The target is TrkA, a protein of the bacterial Trk potassium uptake system, and the sequence here may cover just one domain. Its site is a patch of helices and loops where nonpolar side chains lie among polar and charged ones.

Target sequence: MRVVFVGASDVTVEAAKLLIEHRHDVVIVETNRERIDELSGVLDCSFLNGDGSRPPILSEANPKSCDVLACLTNNDQANIIASLVGRSLGFPQVVTRIQDPEFEAICRELGLEHTIVPSRTIGRAVADLVGGIEVPELSTAVRGEARFFEFVVGDATAVPVEELGLPEAARVICYYRDKEFRLAEPTTKLAKGDEVVILTHADHLAALKETYGPKAPAPSKPEDTAGGEEPSAK

Starting minibinder, 77 residues: MSRRLRRLRRRRRLYEELREIVEDPIRDDREEAERRDDRDDDRDREERERDLRIYADIDEELERRFDRQFRFLDRNQ

The binder meets the site with two helices. Each round edits the baseline, meaning the best design so far, and every edit is to the binder. All structures and changes in binding are computed by a model, and none is measured.

Would R11S/L62K count as an affinity-maturing change? R11, in the binder's first helix, lies against target I106 and forms a salt bridge with E109, while L62, in the second, touches target L110. No, predicted affinity erodes badly. The model cannot place the variant reliably, so its contacts are unknown. Losing a charge pair and putting lysine beside a nonpolar residue could both be costly.

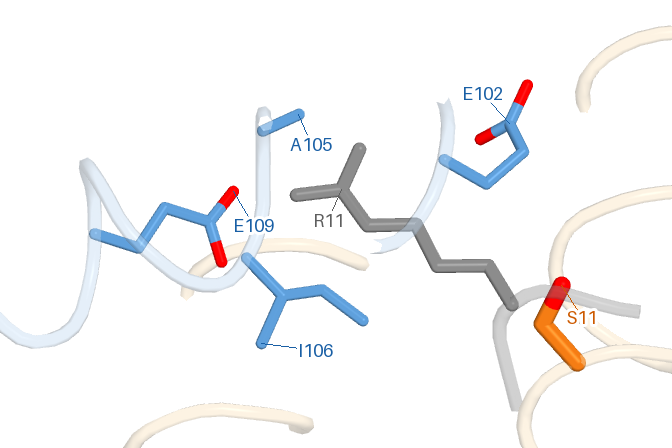
R11S overlaid on the earlier pose, with the old side chain gray, the new one orange and target E102, A105, I106 and E109 blue. These views use one predicted model apiece and draw its polar contacts as dashes; the discussion ignores those that don't recur across predictions.

Would Y55F/R64E hurt the binder's grip? In the second helix, Y55 hydrogen-bonds to the backbone of target S53 and rests on P55, while R64 has no lasting contact. No, predicted binding holds about steady, and the baseline stays. F55 lies against target R54 and P55, and binder E61 gains contacts with target R87 and L110. The hydroxyl may be dispensable, or these gains may offset its loss.

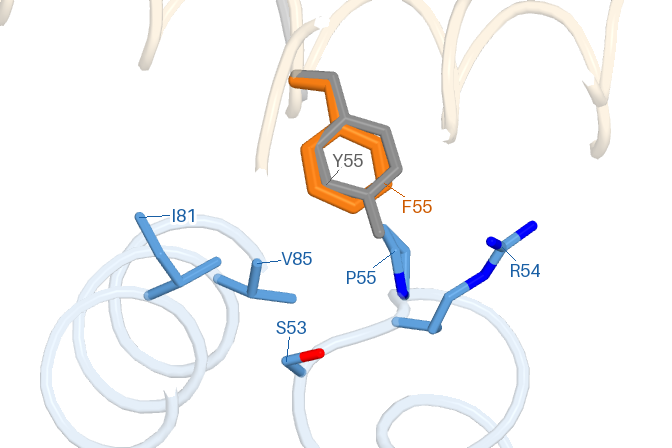
Y55F beside target S53, R54 and P55.

Is E17F/I58V a good or bad idea for binding? First-helix E17 hydrogen-bonds to target Q77, and second-helix I58 sits against target L84 and V85. A bad idea: predicted binding drops sharply. F17 finds no stable partner, while V58 keeps both neighbors. A lost hydrogen bond and looser packing by the smaller valine are plausible causes, though their shares cannot be separated.

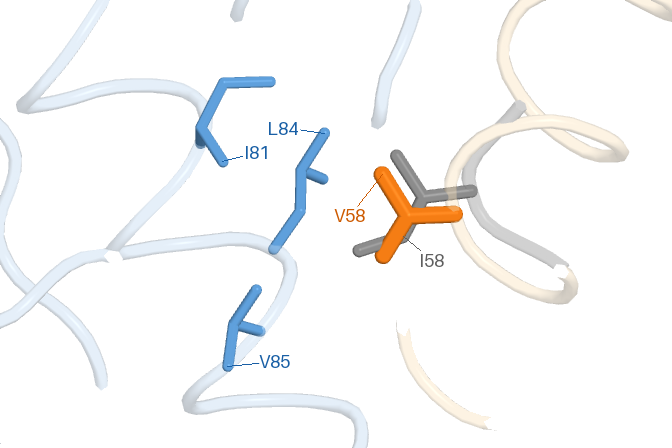
I58V with target I81, L84 and V85.

What does D51A/Q69V do to binding? Both sit in the second helix, D51 against target P55 and P56, and Q69 hydrogen-bonded to target E109. Neutral, the model predicts, so neither is kept. A51 still touches both prolines, suggesting that this contact needs no carboxylate. V69 loses hold of the target, perhaps offset by new contacts from binder R10 to target E102 and binder E61 to target L110.

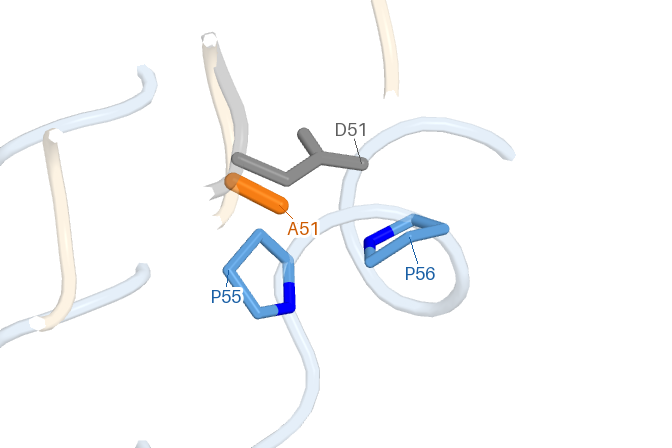
D51A next to target P55 and P56.

Would L14W/D51N mature the binder's affinity? First-helix L14 nestles among target E102, F103 and I106, and D51 meets the two prolines. No, it erodes predicted affinity. N51 keeps the prolines, but W14 leaves E102 and extends to target D76, Q77 and I80. Despite gains elsewhere, binder L18 loses target F103, so the bulky indole may be disturbing its neighbor's fit. Touching more residues need not mean binding better.

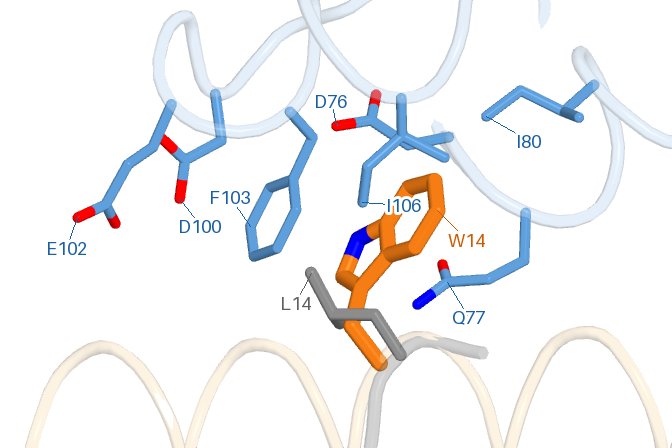
L14W among target D76, Q77, I80, F103 and I106.

Would R11E/I54L loosen the binder's hold? R11 touches target I106 and pairs with E109, while second-helix I54 contacts target P55, V85, S88 and L89. Yes, binding is expected to weaken. L54 keeps the same partners, but E11 only grazes target A105 and I106. Binder R10 switches its salt bridge from target D100 to E102, and L18 again loses target F103. Reversing a charge beside acidic residues probably hurts, though leucine's different shape may also matter.

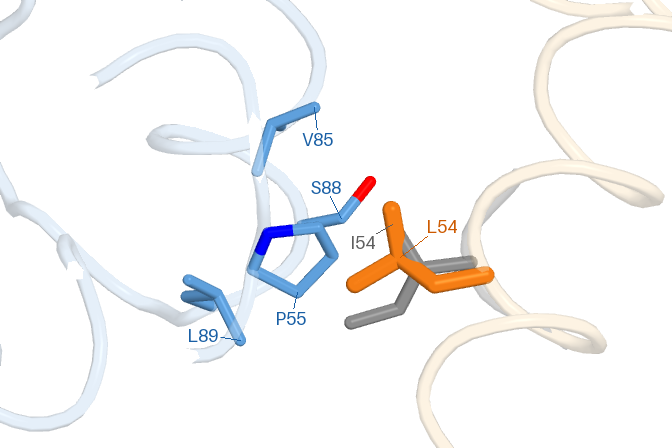
I54L with target P55, V85, S88 and L89.

How about L18M/I58V: good idea or bad? First-helix L18 fits among target Q77, I80, I81 and F103, and I58 covers target L84 and V85. Bad, as computed binding drops. M18 no longer reaches F103, and V58 loses V85. Both replacements are still hydrophobic, which suggests that shape and reach count in this part of the site.

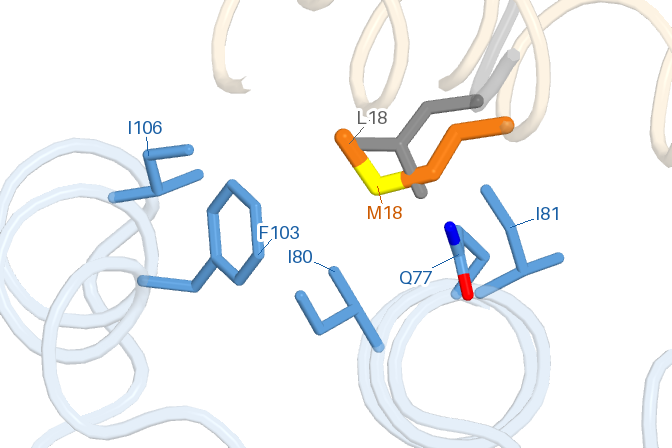
L18M among target Q77, I80, I81 and F103.

What is the effect of L14Y/V22R? L14 contacts target E102, F103 and I106, and V22, farther along the first helix, touches target I81. Negative, by prediction. Y14 keeps those neighbors and hydrogen-bonds to target D100, but binder R10 loses its salt bridge to that aspartate. R22 only brushes I81. Tyrosine may merely trade one polar contact for another, while arginine seems a poor match for isoleucine.

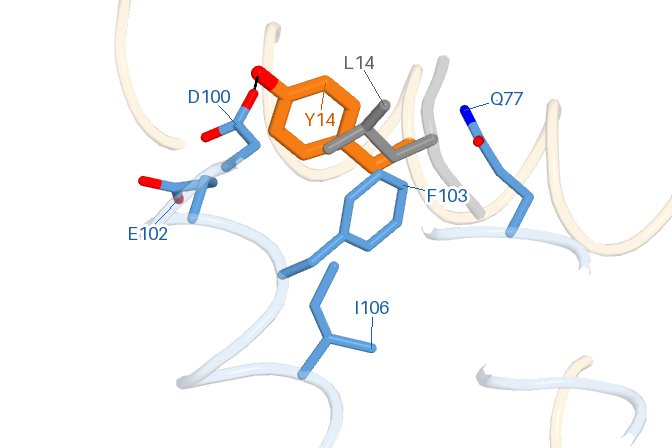
L14Y near target D100, E102, F103 and I106.

Does D51V/Y55D qualify as affinity maturation? D51 rests on target P55 and P56, and Y55 touches P55 while bonding to the target's S53 backbone. No, modelled affinity falls steeply. No trustworthy bound arrangement emerges, so contacts cannot explain the result. Since phenylalanine is tolerated at position 55 in an earlier pair, exchanging the ring for a short, charged group is a reasonable suspect.

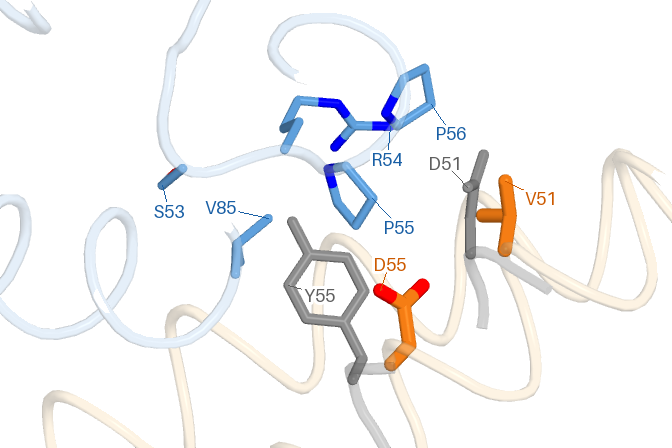
Y55D and D51V with target S53, R54, P55, P56 and V85.

Would P25F/R65H hurt the grip on the target? First-helix P25 has no lasting contact, while second-helix R65 leans on target E109 and hydrogen-bonds to its backbone. No, it is predicted to improve it, and this variant becomes the baseline. F25 lies against target S53 and R54, and H65 keeps the backbone bond while adding target L110. Binder D28 and D29 now form salt bridges with target R54, as does binder E61 with target R87, although binder I21 and V22 let go of target I81. Replacing proline may regularize the helix and bring the acids into reach, but neither edit is tested alone.

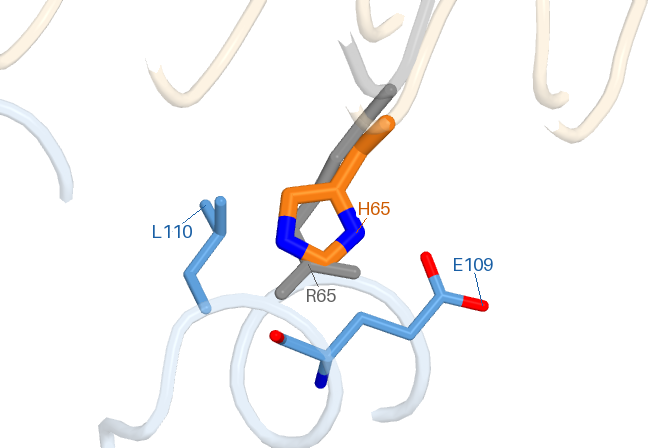
R65H beside target E109 and L110.

Good idea or bad for binding: E17Q/L18R? E17 bonds to target Q77, and L18 sits among target Q77, I80, I81 and F103. Bad, with a large predicted drop. The model finds no dependable placement for this binder. Burying arginine's charge in a mostly nonpolar patch is a likely cause, though a cost from E17Q cannot be excluded.

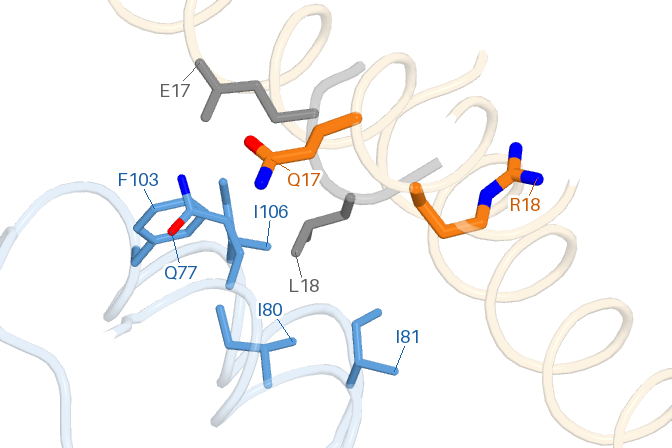
L18R and E17Q overlaid on the earlier pose, with target Q77, I80, I81 and F103.

In brief, how does L18F/D51M affect binding? L18 occupies that same patch around target I80 and F103, and D51 meets target P55 and P56. The predicted effect is strongly negative. F18 retains leucine's partners and M51 adds target L89, so the local contacts do not explain it. Elsewhere, binder E61 and H65 lose their packing against target L110 and E109, respectively, hinting that the larger side chains shift how the helices sit.

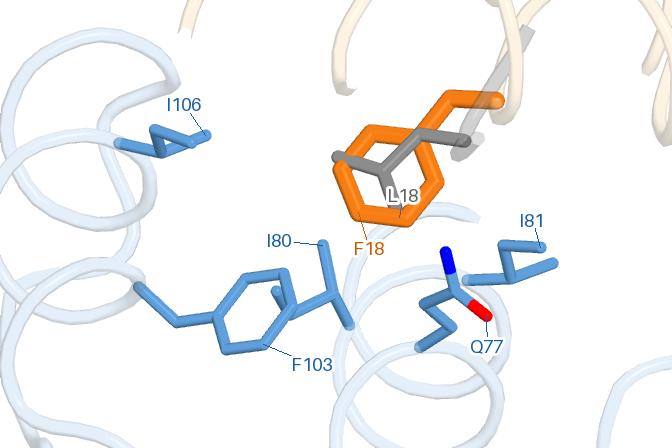
L18F among target Q77, I80, I81 and F103.

Would D51E/Y55D be an affinity-maturing pair? D51 and Y55 share target P55, with D51 also touching P56 and Y55 bonding to the S53 backbone. No, computed affinity erodes. The proline contacts survive, but D55 lacks the backbone bond, and binder H65 loses its own bond to target E109. Both variants carrying Y55D fare poorly, consistent with a preference for an aromatic ring here.

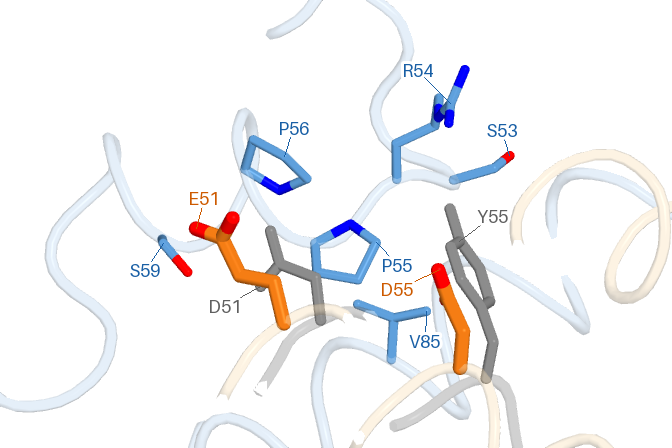
D51E and Y55D near target S53, P55 and P56.

Would L14A/L18Y weaken the binder's grip? L14 touches target E102, F103 and I106, and L18, a helical turn away, touches target Q77, I80, I81 and F103. Yes, the predicted weakening is severe. A14 reaches only F103, Y18 keeps only Q77 and I80, and binder R10 loses its bridge to target D100. Alanine probably leaves a gap that the larger, more polar tyrosine cannot fill from next door.

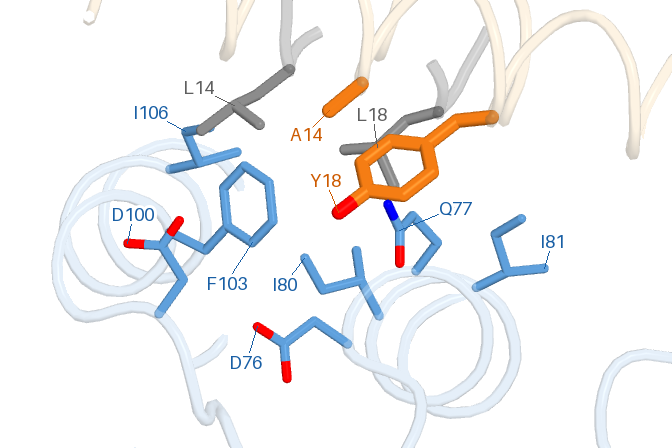
L18Y and L14A with target Q77, I80, I81, F103 and I106.

Is R10Y/D51A a good move or a bad one? First-helix R10 forms a salt bridge with target D100, and D51 rests on the target's proline pair. A good one: predicted affinity rises, and both edits join the baseline. Y10 hydrogen-bonds to D100 and lies against both D100 and E102, while A51 keeps the prolines. The ring may add packing while preserving a polar link. The earlier neutral pair containing D51A points toward Y10, but that round has a different partner edit and baseline.

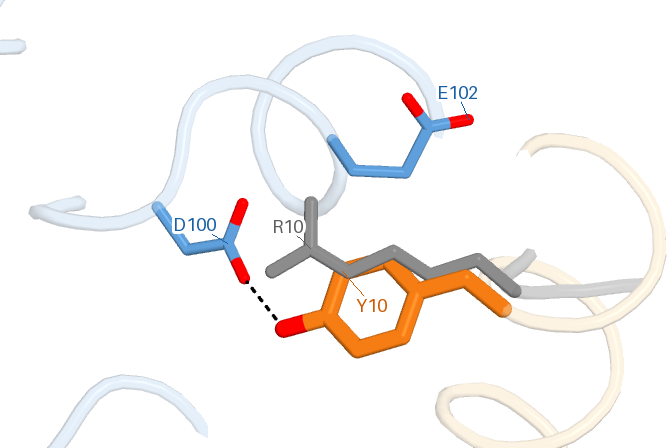
R10Y beside target D100 and E102.

What verdict describes the effect of D28E/D42R on binding? First-helix D28 pairs with target R54, and second-helix D42 has no regular target partner. Neutral, according to the model, and the baseline is unchanged. E28 keeps the salt bridge and R42 makes no lasting contact, so either acid appears able to serve R54.

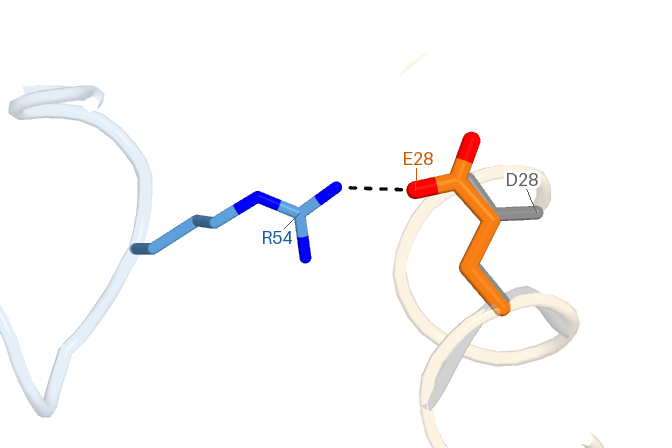
D28E with target R54.

Would D28E/Q69I mature affinity? D28 pairs with target R54, and Q69 hydrogen-bonds to target E109. Yes, predicted affinity improves, and both edits are kept. E28 maintains its bridge, while I69 has no stable target contact. Binder R68 now pairs with target E109, and binder Y15 reaches target L110 as H65 leaves it. The benefit may come indirectly from this rearrangement. Still, D28E and the similar Q69V each appear in a neutral pair, so the cause is uncertain.

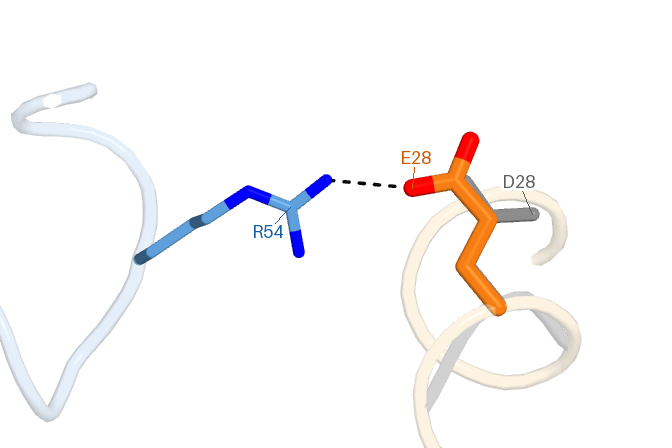
D28E, from the D28E/Q69I variant, beside target R54.

The best design overall carries R10Y/P25F/D28E/D51A/R65H/Q69I. It is predicted to bind far better than the start, and its interface is modelled with confidence.

Final sequence: MSRRLRRLRYRRRLYEELREIVEDFIREDREEAERRDDRDDDRDREERERALRIYADIDEELERHFDRIFRFLDRNQ

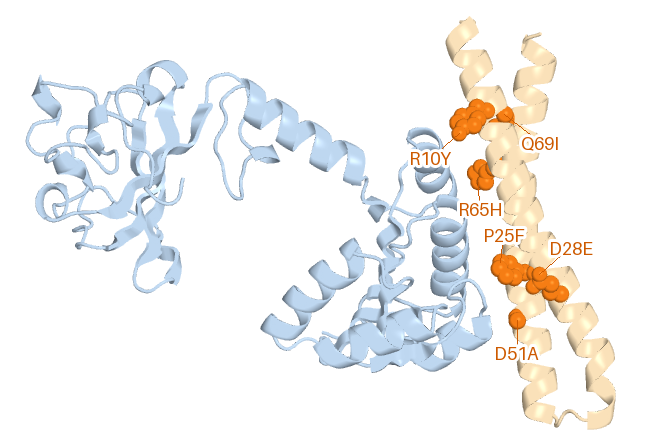
The whole final complex, with the target pale blue, the binder pale orange and side chains that differ from the start as orange spheres.

Because the edits come in pairs, what this target wants at any one position is an inference. The predictions favor a closely fitted aliphatic center: binder L14 and L18 over target I80, I81, F103 and I106, with I54, I58 and L62 along target P55, L84, V85, L89 and L110. Around it they favor aromatic rings, with binder Y10 at target D100 and E102, and F25 and Y55 along target S53 to P55. Alanine seems sufficient at binder position 51.

At the rim, the favored design matches charges: binder E28 and D29 face target R54, E61 faces target R87, and R11 and R68 face target E109. Binder E17 hydrogen-bonds to target Q77, and H65 to the backbone of target E109. The predictions argue against resizing the central leucines, shortening I58, placing charges at binder positions 18, 22, 55 or 62, and giving up the polar contacts of R11 and E17.